# Redesigning a minibinder for an SDR family oxidoreductase, one swap at a time

The target is an SDR family NAD(P)-dependent oxidoreductase from Actinomycetes.

Target sequence: MTDAGWPPSGTVLITGGTGALGSEVARWLAGRGVPHLVLTSRTGVAPDGLVEELATLGARVTVAACDVADRDALARVLADVPVDVPLTGIVHAAGLDAPQLLDDVTPQEFSSVLRAKVDGTVHLDELTEGLPLQLFVVF

Starting binder, 63 residues: LRARPGYYIDINNIDDEDPVSYLPDPEDYKPDPSKPYLNFKSEKFAREFAKFLREYLARERKR

Here is the predicted structure of the unmutated complex.
Amino acid sequence: MTDAGWPPSGTVLITGGTGALGSEVARWLAGRGVPHLVLTSRTGVAPDGLVEELATLGARVTVAACDVADRDALARVLADVPVDVPLTGIVHAAGLDAPQLLDDVTPQEFSSVLRAKVDGTVHLDELTEGLPLQLFVVF
Amino acid sequence: LRARPGYYIDINNIDDEDPVSYLPDPEDYKPDPSKPYLNFKSEKFAREFAKFLREYLARERKR
Repeated sequence: MTDAGWPPSGTVLITGGTGALGSEVARWLAGRGVPHLVLTSRTGVAPDGLVEELATLGARVTVAACDVADRDALARVLADVPVDVPLTGIVHAAGLDAPQLLDDVTPQEFSSVLRAKVDGTVHLDELTEGLPLQLFVVF
Repeated sequence: LRARPGYYIDINNIDDEDPVSYLPDPEDYKPDPSKPYLNFKSEKFAREFAKFLREYLARERKR
């Protein structure tokens, strides 16, 4: 039997979930038994084999095109989460990779990435207010 | 960005002996949305995620 915050359950939304960092988080969650992952990217296109790999690990995968700076687009993604696997987690990884986590980004790229990150973070925080999330992770 | 009660990972200190902290009552804390924010409802989730992050970042440093 799980306690009130473990193991991963319900739906986890991973912004930037088709990128390097986001897909690694997705694989980890799927391996821990999360039943549903929503992965967003600006284009809504996943790398070849990612969706199949996550399904082999046991997770249903929804890939959606969403600009994280667009609050209405984020709201629509969240509204589409099935009621039988309610939202339990947010991982905001859009626009980031391992060099950015290690503080290895150029000034111009960092400024653009930071704005999109900050806007998306605020939107996700507002849109999930009051929900009993297992995790809220912003990289 | 609202502060949530629960467990936090300090990603800048992921290799420290104990990178997970507990904040049960965040009344006056207001997190900076431009900085990392890793919050978990349970200690187990936080510690398992910290193990994952430590391993992931170690691999990326070796590239």

Nothing here was measured: the structures are computed models, and every effect on binding is a prediction based on how a structure prediction model judged the interface.

## Trial 1: S42Y

With S42Y, the binder was predicted to bind the target less avidly than the template, which is the best design so far and at this point the starting design. S42 sits in a binder loop, where its side chain hydrogen bonded to the backbone of the target's G5 and rested against that residue. Y42 lost the hydrogen bond but reached A4 and Q134 as well as G5, while the neighboring K41 lost its contact with G5. The likely reason is that a bulky ring replaced a small polar group that already had a partner. S42 stayed.

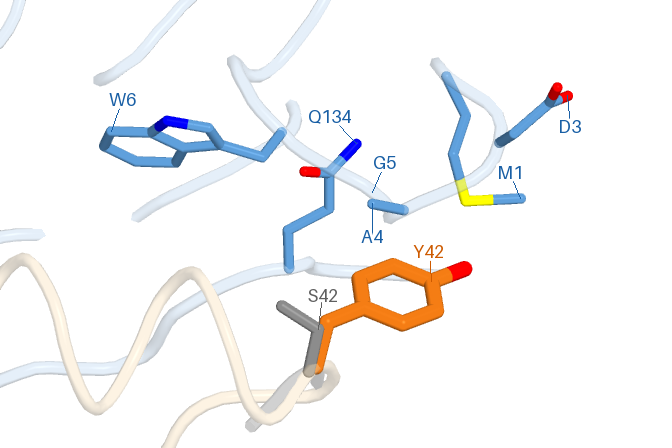
Close-up of S42Y, with the old side chain in gray, the new one in orange and the target's residues, including A4, G5 and Q134, in blue. In every panel, a dashed line is a polar contact in that particular model; the discussion ignores those that don't recur across predictions.

## Trial 2: F40L

Next came the binder carrying F40L, which was predicted to underperform the template. F40 lies on the binder's third strand, and its ring packed against L135 and V137 of the target. L40 kept only L135. Nearby, L38 picked up F139, and S42 exchanged its contacts with G5 for a hydrogen bond to D3. Leucine is smaller than phenylalanine and has no ring, so it probably filled this greasy spot less well. The template was unchanged.

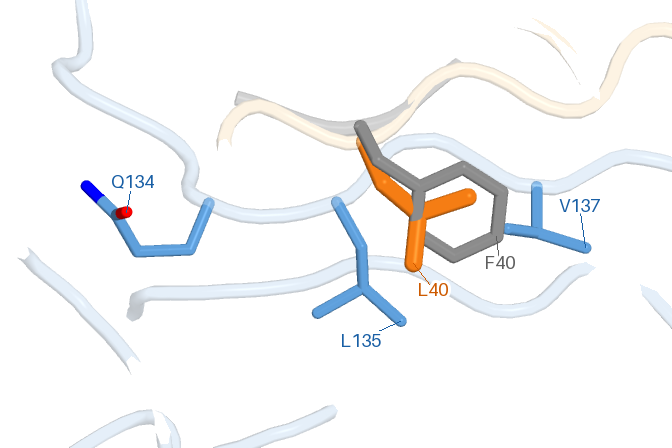
Close-up of F40L beside the target's Q134, L135 and V137.

## Trial 3: P33Q

The P33Q variant looked like neither a better nor a worse binder than the template, as far as the model could tell. P33, in a loop of the binder, packed against V118, T121 and V122 on a target helix. Q33 stayed near the same three residues but touched them only lightly. Since weaker contact came at no predicted cost, the packing here may contribute little. With nothing gained, P33 was kept.

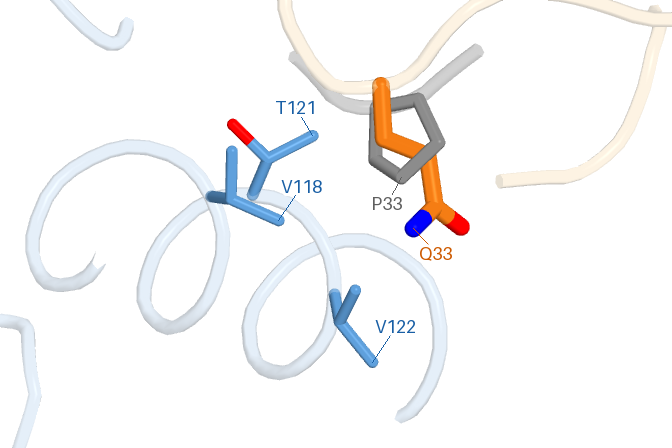
Close-up of P33Q beside the target's V118, T121 and V122.

## Trial 4: F49L

With F49L, the binder was expected to hold the target less tightly than the template did. F49 is on the binder's first helix, where it packed against V25, W28, V137 and F139, a nonpolar pocket built from several parts of the target. L49 held on to W28 alone. L38 gained F139, but K41 and S42 lost their contacts with G5 through packing and hydrogen bonding respectively, and F45 lost Q134. The smaller side chain was probably too short of surface to fill the pocket. F49 stayed.

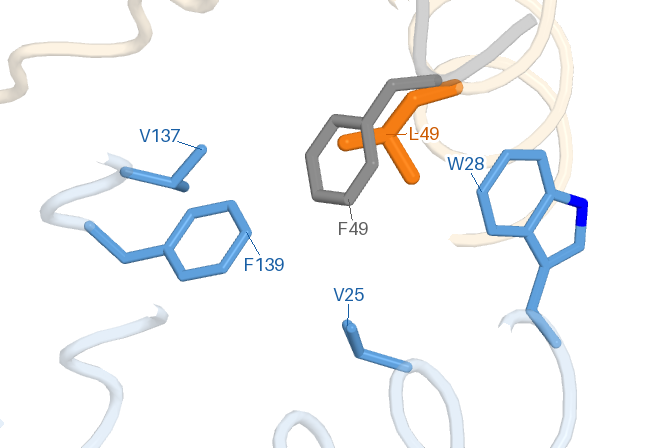
Close-up of F49L beside the target's V25, W28, V137 and F139.

## Trial 5: F40I

This trial returned to strand position 40 with F40I, and the resulting binder was predicted to fall short of the template. Where F40 had packed firmly on L135 and V137, I40 made only glancing contact with them and with Q134. The surroundings shifted much as they had with F40L: L38 gained F139, while S42 left G5 for D3. Isoleucine is nonpolar too, so the missing piece seems to be the size and flatness of the aromatic ring. F40 was retained.

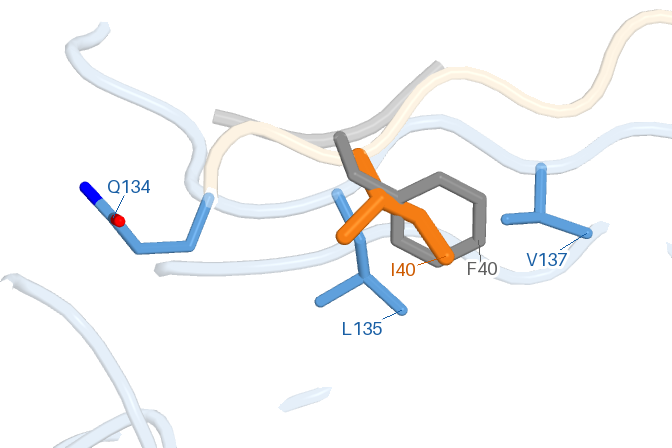
Close-up of F40I beside the target's Q134, L135 and V137.

## Trial 6: K44Y/E48F

The K44Y/E48F variant looked like a worse binder than the template in the model's ranking. Both residues are on the binder's first helix. K44 packed on the target's W6, and Y44 merely brushed W6 and D3. E48 packed on W6 and W28 and formed a salt bridge with R32; F48 kept both tryptophans but could not pair with the arginine. That lost charge pairing may have hurt, though the two swaps came together and their effects can't be separated. Neither was carried forward.

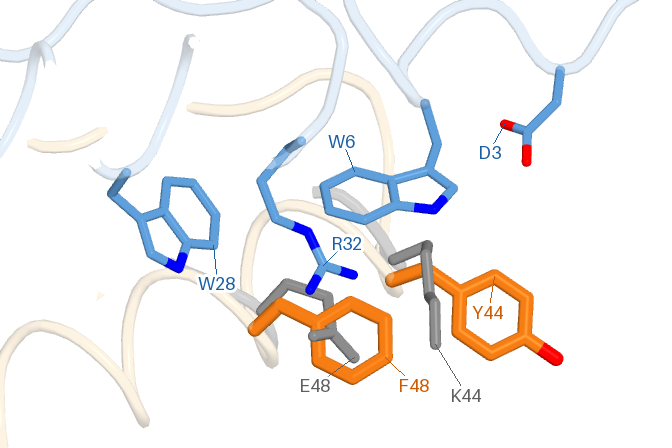
Close-up of K44Y/E48F beside the target's D3, W6, W28 and R32.

## Trial 7: R2N/F52W

With R2N/F52W, the binder was predicted to bind the target more avidly than the template. R2, in the loop at the binder's start, had a salt bridge with E129 and a backbone hydrogen bond to D125; N2 kept only the latter. On the first helix, W52 packed on the same E24, V25 and W28 as F52 had. R4 gained a hydrogen bond to T128, while L1, F49 and L53 each lost a contact. Tryptophan's larger aromatic surface may have helped, but the trial doesn't isolate it from R2N. Both swaps entered the template.

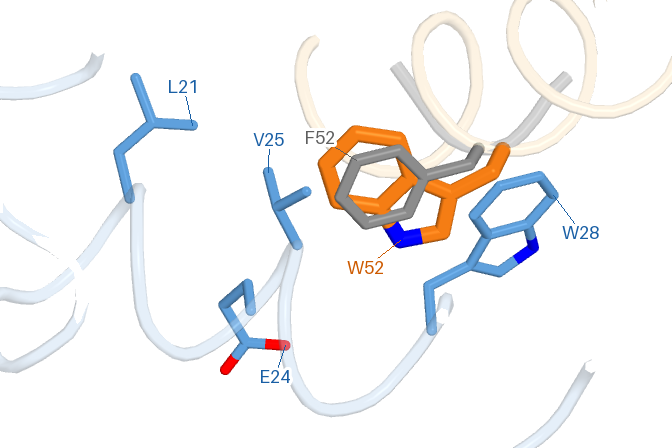
Close-up of F52W beside the target's L21, E24, V25 and W28.

## Trial 8: F45L

Built on the new template, the binder carrying F45L was predicted to underperform it. F45, on the first helix, had the widest reach of any residue in the interface, packing on W6, P8, W28, L29, Q134 and L135. L45 lost L29 and L135. K41 and S42 also lost contacts with G5. As at positions 40 and 49, leucine probably left space that the phenylalanine ring had filled. F45 stayed.

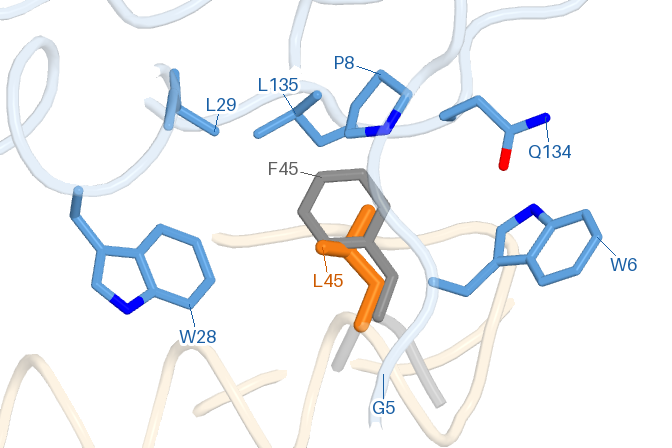
Close-up of F45L beside the target's G5, W6, P8, W28, L29, Q134 and L135.

## Trial 9: E48M

The E48M variant looked like a weaker binder than the template, again by prediction. M48 packed on W6 and W28 just as E48 had, so the nonpolar contacts survived. What disappeared was the negative charge near the target's R32, with which E48 had paired in the starting design, and this may be why the swap fell short. L53 regained F139, but S42's hydrogen bond to G5 was lost. The template kept E48.

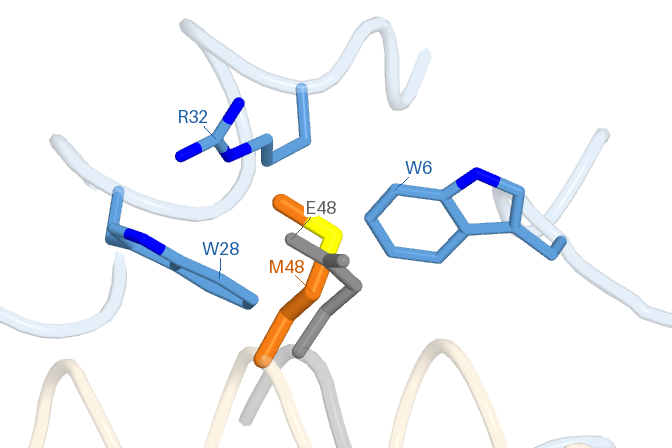
Close-up of E48M beside the target's W6, W28 and R32.

## Trial 10: F45D

With F45D, the binder was predicted to bind the target less avidly than the template. D45 formed a salt bridge with R32, a contact F45 could not make, but of the ring's six packing partners it kept only W6. S42 and K41 also came away from G5. A small, charged side chain was probably a poor substitute for a large ring among mostly nonpolar neighbors, even with an arginine in reach. F45 remained.

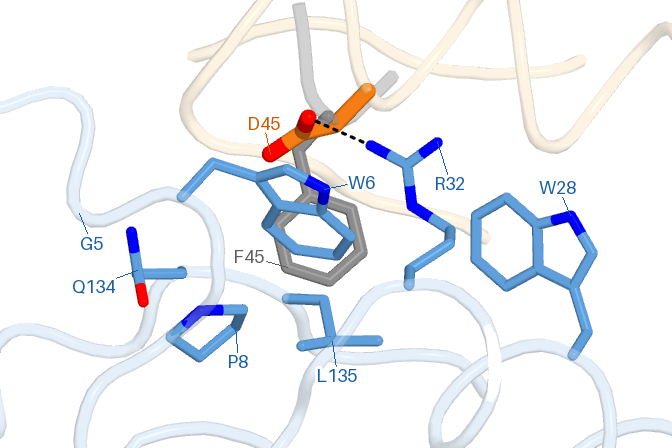
Close-up of F45D beside the target's G5, W6, P8, W28, R32, Q134 and L135.

## Trial 11: E43D

Then came the binder carrying E43D, which was predicted to fall far behind the template. E43 begins the stretch of first helix that faces the target, yet it had no steady contact there, and D43 only grazed D3. Elsewhere, L53 gained F139, while K41 and S42 lost contacts with G5 and F45 lost Q134. Similar losses accompanied milder declines, so the contacts don't explain so large a drop. E43 was kept.

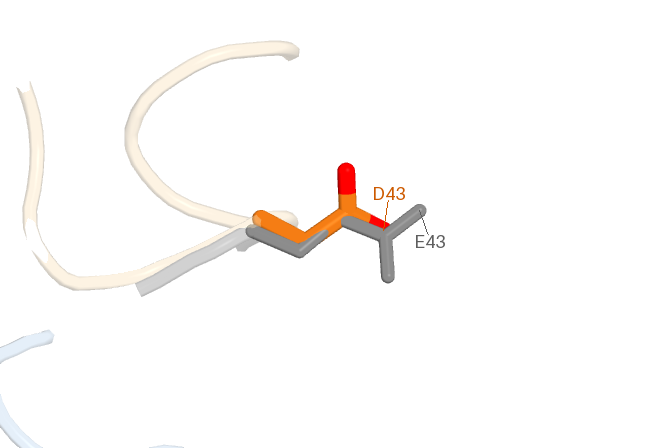
Close-up of E43D, where no target residue is close enough to be drawn.

## Trial 12: E43L

The E43L variant also looked like a far worse binder than the template, according to the model. L43 touched the target no more than E43 had. I11 gained L101 and L53 gained F139, but the familiar contacts with G5 and Q134 were lost. The contacts again leave the size of the drop unexplained. Since a shorter acid and a nonpolar residue both did badly, E43 may matter to the binder itself rather than to the interface. It stayed in place.

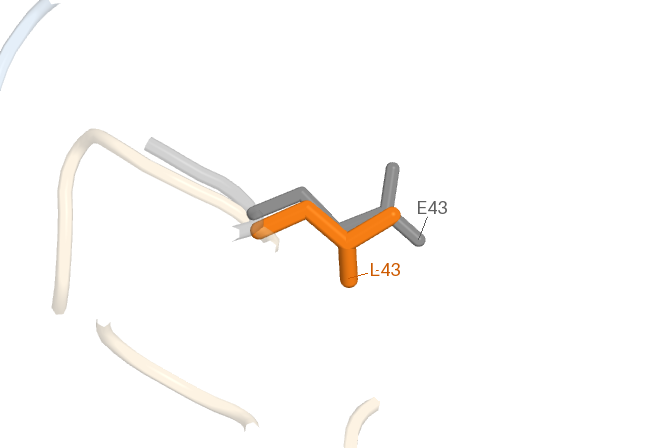
Close-up of E43L, where no target residue is close enough to be drawn.

## Trial 13: P36E

With P36E, the binder was expected to bind the target less avidly than the template. P36, in the loop before the third strand, lightly touched V138 and F139. E36 packed on F139 more firmly, and Y37 gained V138, so the contact tally actually improved. One possible reason for the decline is that a charged side chain is poorly suited to a nonpolar neighbor such as F139. P36 was retained.

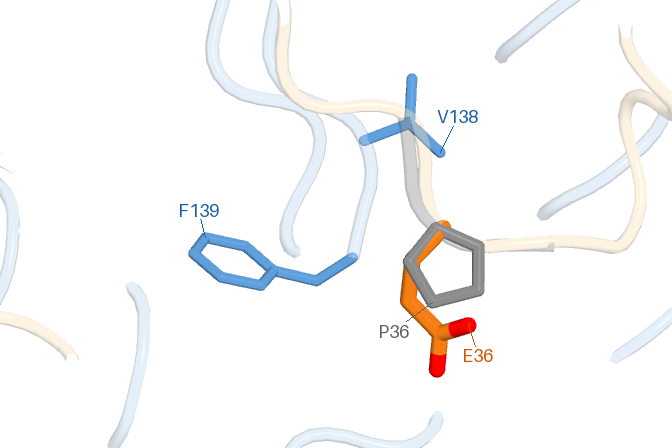
Close-up of P36E beside the target's V138 and F139.

## Trial 14: F40M/S42W

The binder carrying F40M/S42W was predicted to do far worse than the template. F40 had packed on L135 and V137, and S42 had hydrogen bonded to the backbone of G5. The model could not place either new side chain with confidence, so their contacts can't be described. That uncertainty may itself mean that neither fitted well, but the pair leaves open which swap did more harm. Neither was adopted.

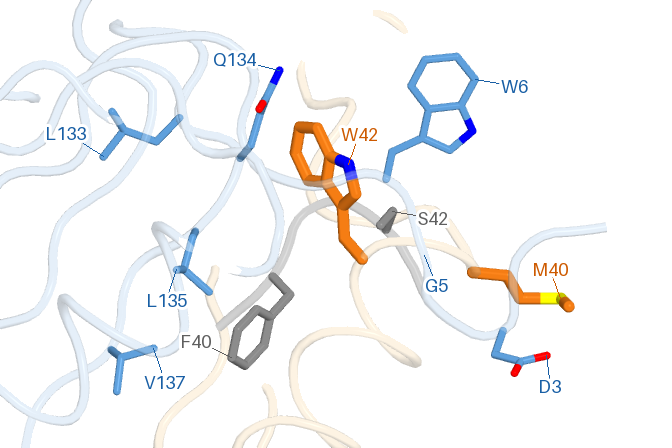
Close-up of F40M/S42W beside the target's D3, G5, W6, L133, Q134, L135 and V137.

## Trial 15: S42K/F49Y

The S42K/F49Y variant looked like a far worse binder than the template, on the model's reckoning. K42 hydrogen bonded to the backbone of A4 instead of G5. Y49 packed on W28 and F139, exactly as F49 did in this template. K41 lost G5 and F45 lost Q134. Tyrosine's added hydroxyl may sit poorly in a nonpolar pocket, but S42K could equally be to blame. Both original residues stayed.

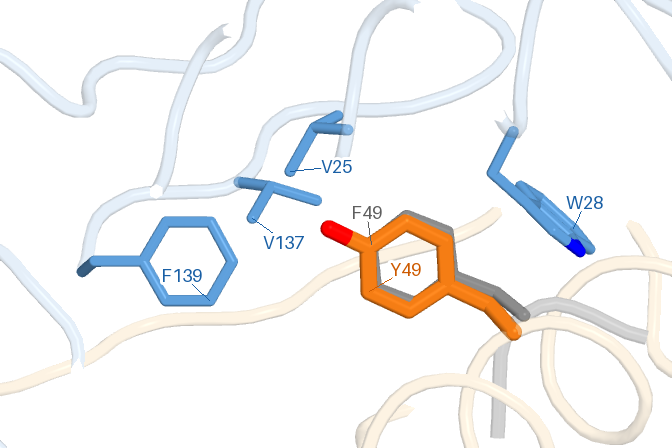
Close-up of F49Y beside the target's V25, W28, V137 and F139.

## Trial 16: L1H

With L1H, the binder was predicted to bind the target more avidly than the template. L1, the binder's first residue, had packed on T121 and D125. H1 hydrogen bonded to D125 and packed on D125 and E126, although N2 gave up its own backbone hydrogen bond to D125. A polar histidine probably suits this acidic patch better than a greasy leucine. L1H joined R2N/F52W in the template.

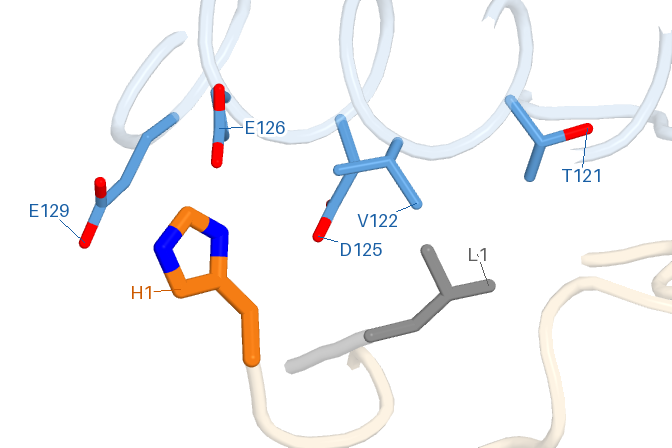
Close-up of L1H beside the target's T121, V122, D125, E126 and E129.

## Trial 17: N39Y/E48D

Next was the binder carrying N39Y/E48D, predicted to underperform the updated template. On the third strand, Y39 kept the backbone pairing with F136 and added packing on F136 and L135. D48 kept the salt bridge with R32 but lost W6. Farther away, R4 lost its salt bridge with D125 and its hydrogen bond to T128. Losing that charge pairing may have outweighed the new packing, though neither swap can be singled out. The template stood.

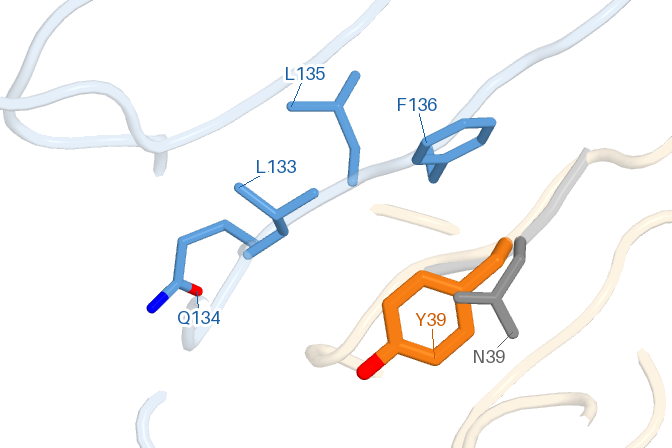
Close-up of N39Y beside the target's L133, Q134, L135 and F136.

## Trial 18: S42L/Y56V

The S42L/Y56V variant looked like a far worse binder than the template, by the model's estimate. L42 packed on G5 and W6 but lost the hydrogen bond to G5's backbone. On the first helix, Y56 had packed on L21 and E24, and V56 barely reached L21. Both swaps removed a polar group, and valine is much smaller than tyrosine, so either could have contributed. Neither was kept.

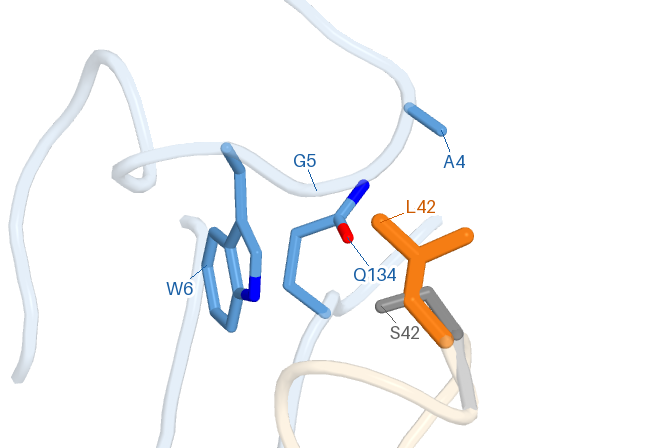
Close-up of S42L beside the target's A4, G5, W6 and Q134.

## The best design

The best design overall was the one from trial 16, which carries L1H, R2N and F52W and is predicted to bind better than the starting design.

Final binder: HNARPGYYIDINNIDDEDPVSYLPDPEDYKPDPSKPYLNFKSEKFAREFAKWLREYLARERKR

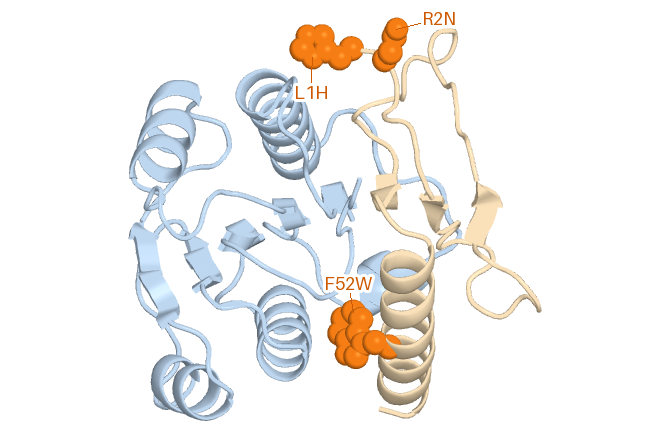
The whole final complex, with the target in pale blue, the binder in pale orange and the side chains that differ from the start as orange spheres.

## What this target wants from a binder

The predictions favor large aromatic side chains at the center of the interface. F40 and F45 outranked every replacement tried, and F49 outranked leucine; its tyrosine trial is clouded by S42K. Position 52 accepted tryptophan, though only alongside R2N. These rings meet a largely nonpolar surface that includes V25, W28, L135, V137 and F139 on the target, so smaller or charged substitutes are best avoided.

Around that core, the predictions favor matching polar groups to their partners. E48 combines packing on the tryptophans with a negative charge for R32, and H1 suits the acidic stretch at D125 and E126. S42 is small and hydrogen bonds to G5's backbone; four larger replacements all ranked lower, although only tyrosine was tried alone.

Two positions call for caution. E43 is best left alone, even though its contacts don't say why, and P36 is better not made acidic. P33 seems more forgiving, at least toward glutamine. Finally, more contacts did not always mean a better prediction, as P36E showed, so a new contact is worth weighing against the chemistry it brings and the contacts it displaces.